Engineer: This site mixes exposed aromatic rings and aliphatic side chains with charged groups, so a binder has to cover greasy surface while accommodating polar neighbours. The target is BTB/POZ and MATH domain-containing protein 3-like isoform X1 from Pentapetalae, possibly a single domain of it.

Target sequence: MDSSNSGESSTIVKVSQQLKITNYSLLKGIGSGKYISSEPFSVDGNDWAIYFYPDGKNEDFNAAYVSVFIVLISDTGKDVKALFELVLLDQTGNDNDMVHSQFQGTLLREAYTMRYPGSMWGYKKFIKKIDLESSNFLKDDCIYINCTIGVVKTHMEEHASFTILP

Starting minibinder, 73 residues: MADDRDPTREERIEFVVDIVMLALFPALKVFGSPSEPRLRRLRRRAKREVERLFAAGEYRNSRVKRRAVAALR

Predicted starting complex, target first:
């Protein structure tokens, strides 16, 4: 996805990563605010992680929801502008994934600017636990969550300065 | 509807504390406030050290983590 404004051009560096949750039945009920983290992964020089809260990020919903967030881990001192996607995978192969994506459409101005390590994008109400537990997203006590991060890089035209990155 | 916010100062501290706890216990799988009393006590100690470093003007997370880990080992 390209974004372009008066004399500016933008590129998006996209990386996808998966969090596999095993032993969901053992994690359920550990308490709100507690979470499992993916291993950190790098996108455009910043490290990120996926946080999974089996009883929700906080107490607002009486542990009725699972929360999932993409989190900026690294502390580079620079703002990061990004687009995000979270996908809860249907394990039947019937293409019934639950998709929350910023990449569908022309939403250049909806890119989120993250300024501090610990900044998050995601959903306090990702899915109701009762819905998850009766779904094809949970199979063999496992859940798969795919995360895509698209870091937006803006390049100023009319100057012979640029950064060459993959 | 997506939820997105910059962390408060307290949330920044809690974030670094979670990283310190992982460094002390590399097999740690669950983060946040622990129920186990010994882990709760260690986490409180970690939090006091992180708060002290932030108050002293050391706010680079990697340096705070390293110093807090060293102080608790």
């Amino acid at each position: 996805m390209d974004s372009s404004n008066s004399g500016e051009s933008s590129t998006i560096v996209k990386v996808s990563q998966q969090l596999k949750i095993t032993n969901y039945s053992l994690l359920k009920g550990i308490g709100s605010g507690k979470y499992i983290s993916s291993e950190p992964f790098s996108v455009d020089g910043n490290d990120w992680a996926i946080y999974f809260y089996p009883d929700g990020k906080n107490e607002d919903f009486n542990a009725a929801y699972v929360s999932v967030f993409i989190v900026l881990i690294s502390d580079t001192g620079k703002d990061v502008k990004a687009l995000f996607e979270l996908v809860l995978l249907d394990q039947t192969g019937n293409d019934n994934d639950m998709v929350h994506s910023q990449f569908q459409g022309t939403l250049l101005r909806e890119a989120y600017t993250m300024r501090y390590p610990g900044s998050m994008w995601g959903y306090k109400k990702f899915i109701k636990k009762i819905d998850l537990e009766s779904s094809n997203f949970l199979k063999d006590d496992c859940i798969y969550i795919n995360c895509t991060i698209g870091v937006v890089k803006t390049h100023m035209e009319e100057h012979a300065s640029f950064t060459i990155l993959p | 509807m997506a939820d997105d916010r910059d962390p408060t100062r307290e949330e920044r501290i809690e974030f670094v504390v979670d990283i310190v706890m992982l460094a002390l216990f590399p097999a740690l799988k669950v983060f946040g406030s622990p129920s186990e009393p010994r882990l709760r006590r260690l986490r409180r100690r970690a939090k006091r050290e992180v708060e002290r470093l932030f108050a002293a003007g050391e706010y680079r997370n990697s340096r705070v983590k390293r110093r807090a880990v060293a102080a608790l080992r």

Analyst: None of these binders has been made or tested; structures and binding effects alike are computed.

Engineer: Is binding preserved, improved or reduced following R5K/V30I in the binder?

Analyst: Improved, by prediction, so this becomes the working design. K5 keeps the backbone hydrogen bond to target Y112. In a binder loop, V30 rests against target K34, whereas isoleucine also reaches target L27, I30 and I36. Fuller hydrophobic contact is a plausible cause, though neither substitution is isolated and binder D6 also gains a hydrogen bond to the backbone of target R115.

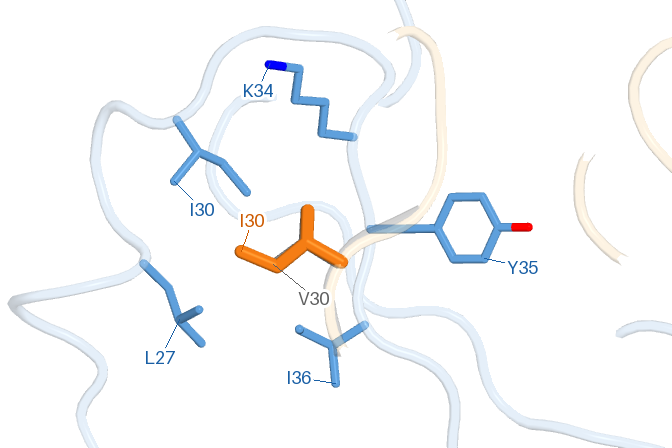
V30I, with the old side chain gray, the new one orange, and target L27, I30, K34, Y35 and I36 blue. Dashes in these pictures mark polar contacts in a single prediction; the description keeps to bonds found in a majority of the models.

Engineer: Good or bad for binding: R12I/F31M?

Analyst: Neither, as modelled, and the working design stays. Position 12, in the first helix, gives up target Y116 and only grazes P117. M31 keeps phenylalanine's packing and backbone pairing with target Y35, suggesting that this loop contact can do without a ring.

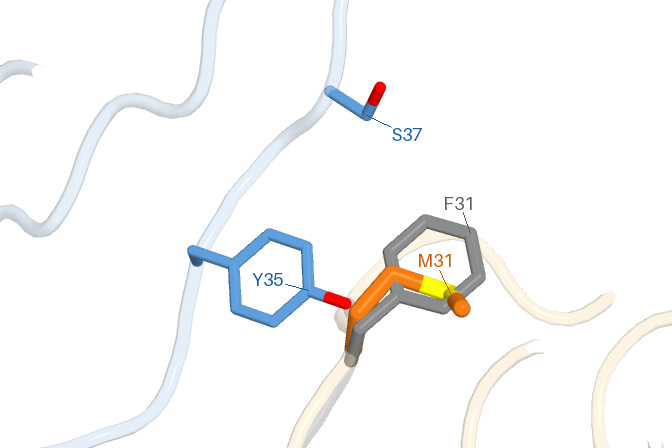
F31M beside target Y35 and S37.

Engineer: With D3K, would the binder hold the target more firmly?

Analyst: No, far less firmly, the prediction says. D3, in the N-terminal loop, lies against target F69 and K124 and hydrogen-bonds to the backbones of G122 and K124. The variant has no reliable modelled placement, so repulsion between the new lysine and target K124 is only an inference.

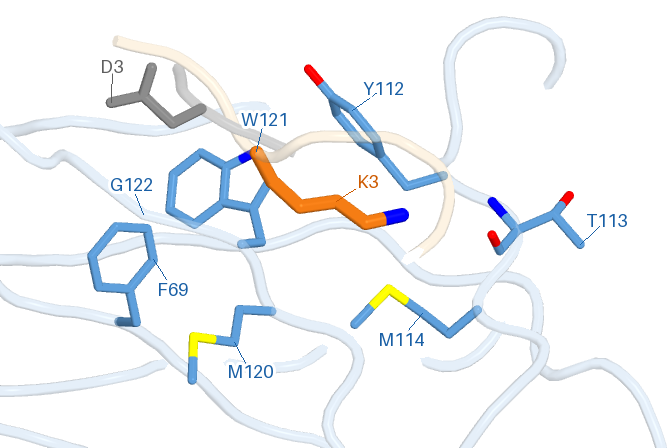
D3K among target F69, Y112, M120, W121 and G122.

Engineer: Is complex formation favoured or disfavoured by P34E/R60V?

Analyst: Disfavoured in the prediction, with the bound arrangement uncertain. Both are loop positions: P34 merely brushes target K34, while R60 makes a salt bridge with target D75 and hydrogen-bonds to its backbone. Valine cannot form that bridge, but losing proline's rigidity could also matter.

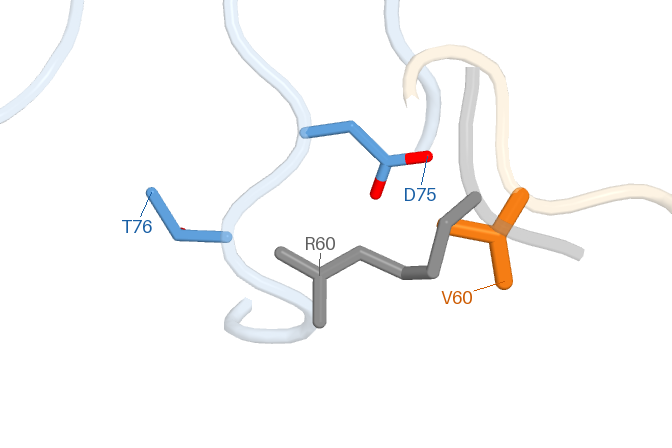
R60V near target D75 and T76.

Engineer: What is the expected affinity change for R12N/I30L?

Analyst: A large decrease is expected, and no trustworthy complex emerges. Asparagine may be too short to replace R12 against target Y116, and leucine's different branching may fit poorly among target L27, I30 and I36. Either could be responsible.

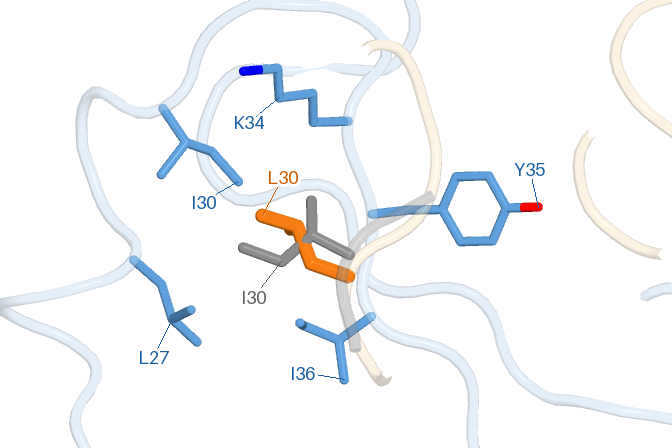
I30L facing target L27, I30, K34 and I36.

Engineer: Does N61W preserve, improve or reduce binding?

Analyst: It improves predicted binding and joins the working design. In the third helix, W61 keeps asparagine's backbone hydrogen bond to target D75 and its packing against D75 and P117. A less polar side chain may suit the proline surface, even though binder D6 loses hydrogen bonds to target R115 and S119.

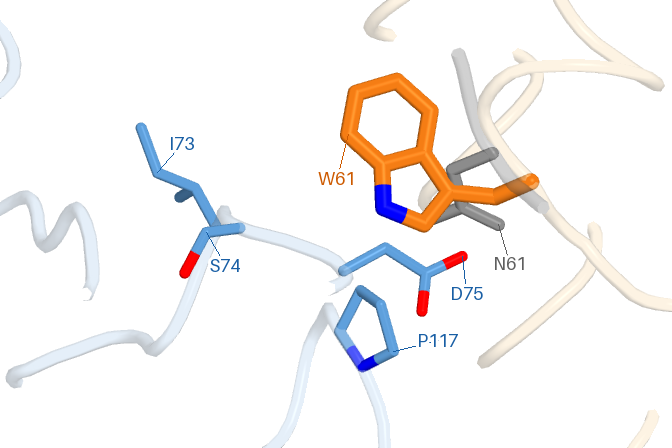
N61W beside target I73, D75 and P117.

Engineer: Is D4I/R12N good or bad for binding?

Analyst: Bad, as computed. In the N-terminal loop, I4 adds target W121 to the existing Y112 contact, but N12 lets go of target Y116. Binder D6 also loses its salt bridge with target R115. Those losses may outweigh the contacts gained here and elsewhere.

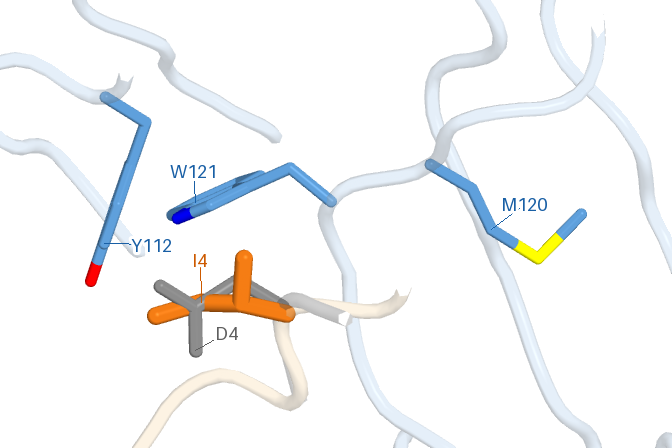
D4I with target Y112, M120 and W121.

Engineer: Would W61V give a firmer hold on the target?

Analyst: Yes, a far firmer one in the model, and it is carried forward. Valine retains the contacts with target D75 and P117. Binder R60 gains a hydrogen bond to the D75 backbone, while binder S33 loses one to target K34. Perhaps a compact hydrophobic group seats this region better than a bulky ring.

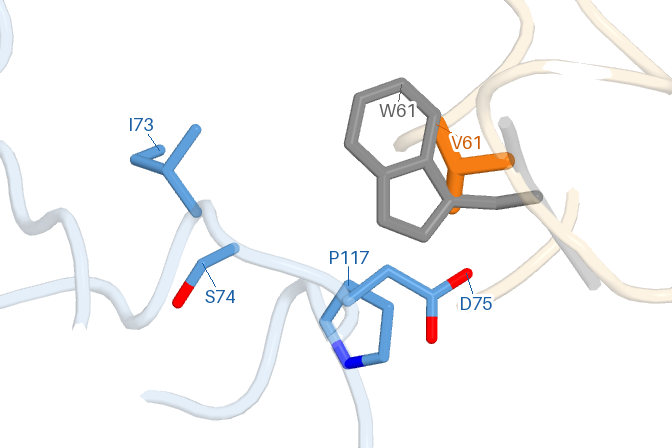
W61V beside target I73, D75 and P117.

Engineer: Does I30F favour or disfavour the complex?

Analyst: It strongly disfavours it, by prediction. In the working design, isoleucine touches target I30 and K34; phenylalanine touches target L27, I30 and I36 but leaves K34. The rigid ring may be the wrong shape for this patch despite its greater reach.

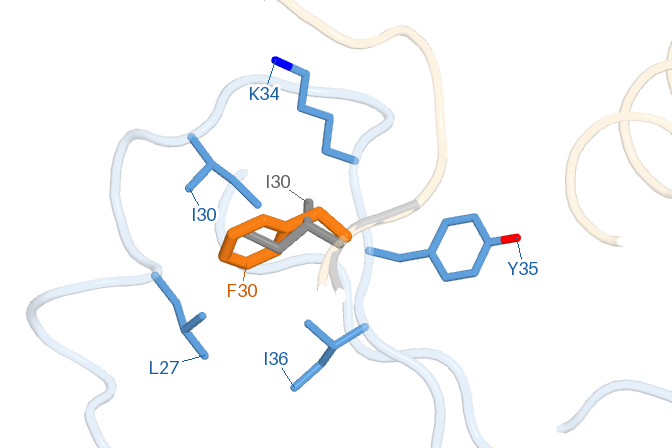
I30F facing target L27, I30, K34 and I36.

Engineer: What affinity change is expected from K29S?

Analyst: None to speak of is predicted, so K29 stays. Either side chain at this loop position only skims target Y35 and I36, which probably leaves little to gain or lose.

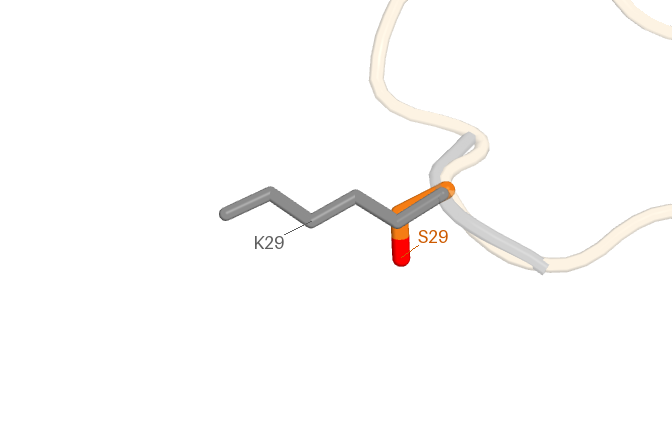
K29S, with no target residue close enough to draw.

Engineer: Following S33E/R43Y, is binding preserved, improved or reduced?

Analyst: Improved, as modelled, and both enter the working design. Loop position 33 hardly meets target K34 before or after, and position 43, in the second helix, makes no consistent target contact. Binder R60 even loses its salt bridge and hydrogen bond with target D75. The contacts do not explain this gain.

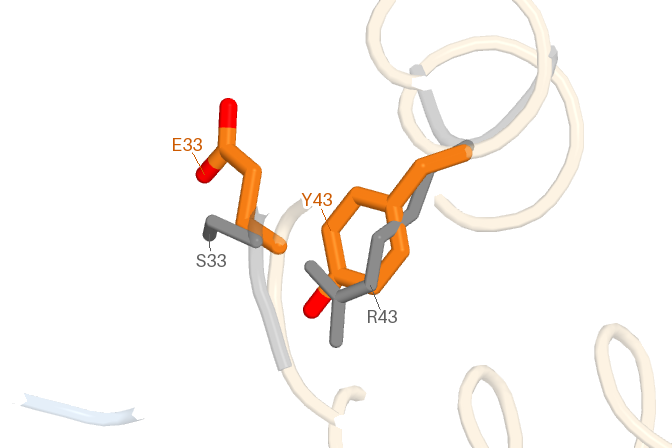
S33E/R43Y, with no target residue near enough to show.

Engineer: Good or bad for binding: F15E?

Analyst: Very bad, in the prediction. From the first helix, F15 covers target I73, P117 and G118, whereas glutamate finds no lasting contact. A charged group presumably prefers water to that largely nonpolar surface.

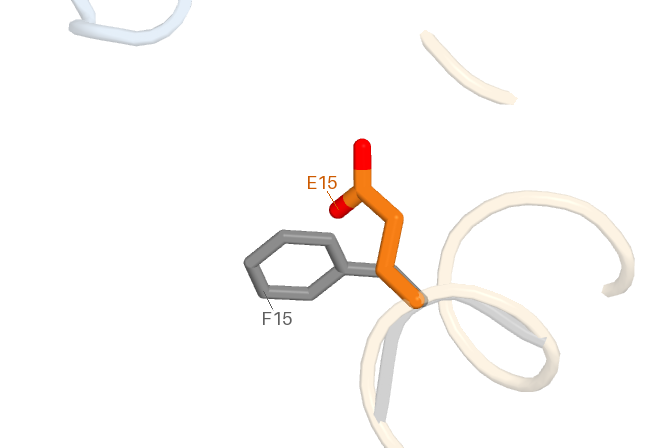
F15E, with the old binder laid onto the new pose and no target residue close enough to draw.

Engineer: Would a binder carrying R12P hold on more firmly?

Analyst: No, it is predicted to hold far less firmly, with no dependable placement. R12 leans on target Y116, yet the isoleucine variant gives that up without apparent cost. The likelier problem is that proline, lacking a backbone NH, disrupts the helix bearing binder F15.

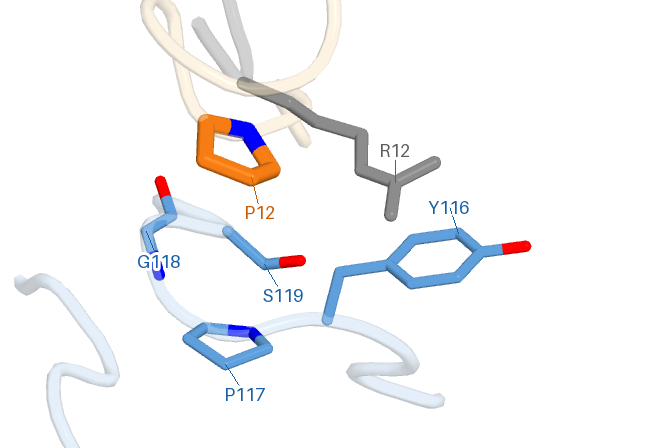
R12P near target Y116, P117, G118 and S119.

Engineer: Is complex formation favoured or disfavoured by D3L/F31L?

Analyst: Neither; predicted formation is about the same, and the pair is not kept. L3 loses target K124 but retains F69 packing and backbone pairing with G122. L31 preserves both kinds of contact with target Y35. Binder position 3 therefore seems not to require a negative charge, although lysine fares badly there.

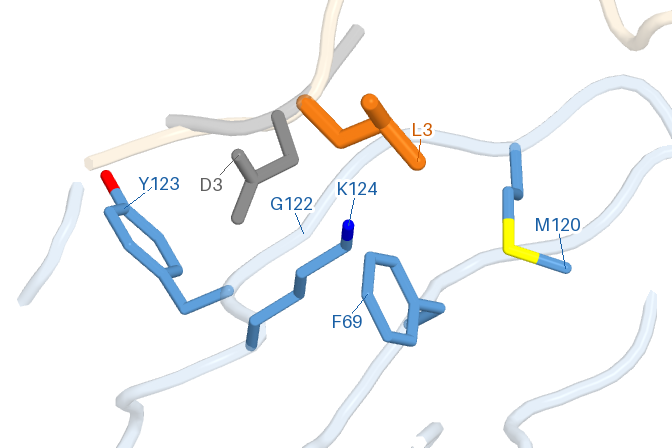
D3L among target F69, G122, Y123 and K124.

Engineer: What is the expected affinity change for F15V/R60F?

Analyst: A large predicted decrease, with the binding geometry unresolved. In the working design R60 only brushes target D75, while F15 sits against target I73, P117 and G118. Valine may be too small to span that patch, though a cost from F60 cannot be excluded.

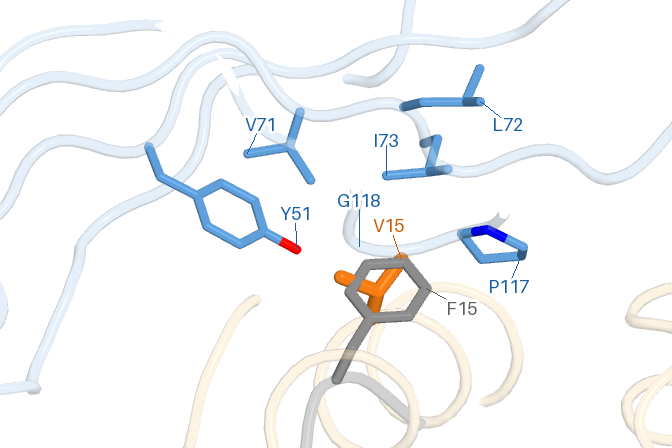
F15V facing target Y51, V71, I73, P117 and G118.

Engineer: Does S35T leave binding preserved, improved or reduced?

Analyst: Preserved, as computed, so serine stays. This loop residue's hydrogen bond to target K34 fades to a glancing contact, while binder R60 regains its salt bridge with target D75. The two changes may offset each other.

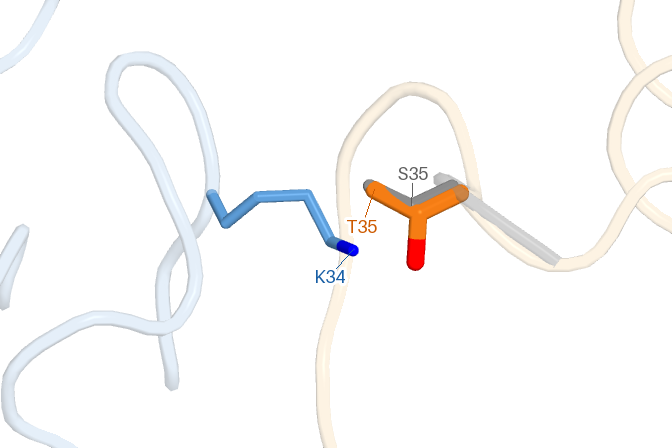
S35T beside target K34.

Engineer: Is A2L good or bad for binding?

Analyst: Neither, by prediction, and alanine stays. Both side chains lie against target W121 and Y123, so extra bulk near the binder's N-terminus finds no new partner.

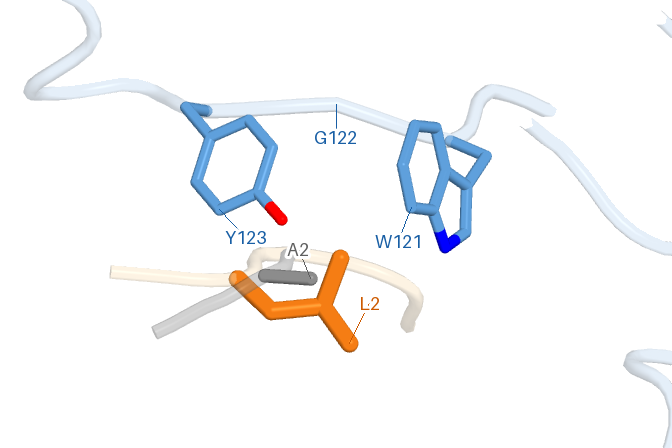
A2L with target W121, G122 and Y123.

Engineer: Which design comes out best overall?

Analyst: The one carrying R5K/V30I/S33E/R43Y/N61V. It is predicted to bind far better than the start, and its interface is modelled with confidence.

Its sequence: MADDKDPTREERIEFVVDIVMLALFPALKIFGEPSEPRLRRLYRRAKREVERLFAAGEYRVSRVKRRAVAALR

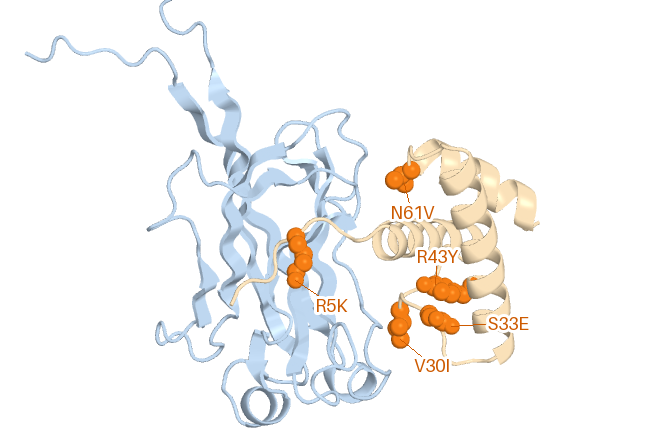
The whole final complex, with the target pale blue, the binder pale orange and side chains that differ from the start as orange spheres.

Engineer: What does this target want from a binder?

Analyst: The predictions favour hydrophobic side chains of particular sizes: phenylalanine at binder position 15 over target I73, P117 and G118, compact valine at 61 against target D75 and P117, and isoleucine at 30 against target I30 and K34. Backbone pairing joins binder position 3 to target G122 and position 31 to target Y35, and both appear to tolerate leucine. Around these, binder D6 and E11 form salt bridges with target R115 and K57, and binder D18 hydrogen-bonds to target Y35, though no variant substitutes them.

The predictions disfavour lysine at binder position 3, proline at 12, glutamate at 15 and phenylalanine at 30. Asparagine at 12, valine at 15, leucine at 30 and P34E/R60V are also suspect, but only on the evidence of paired substitutions.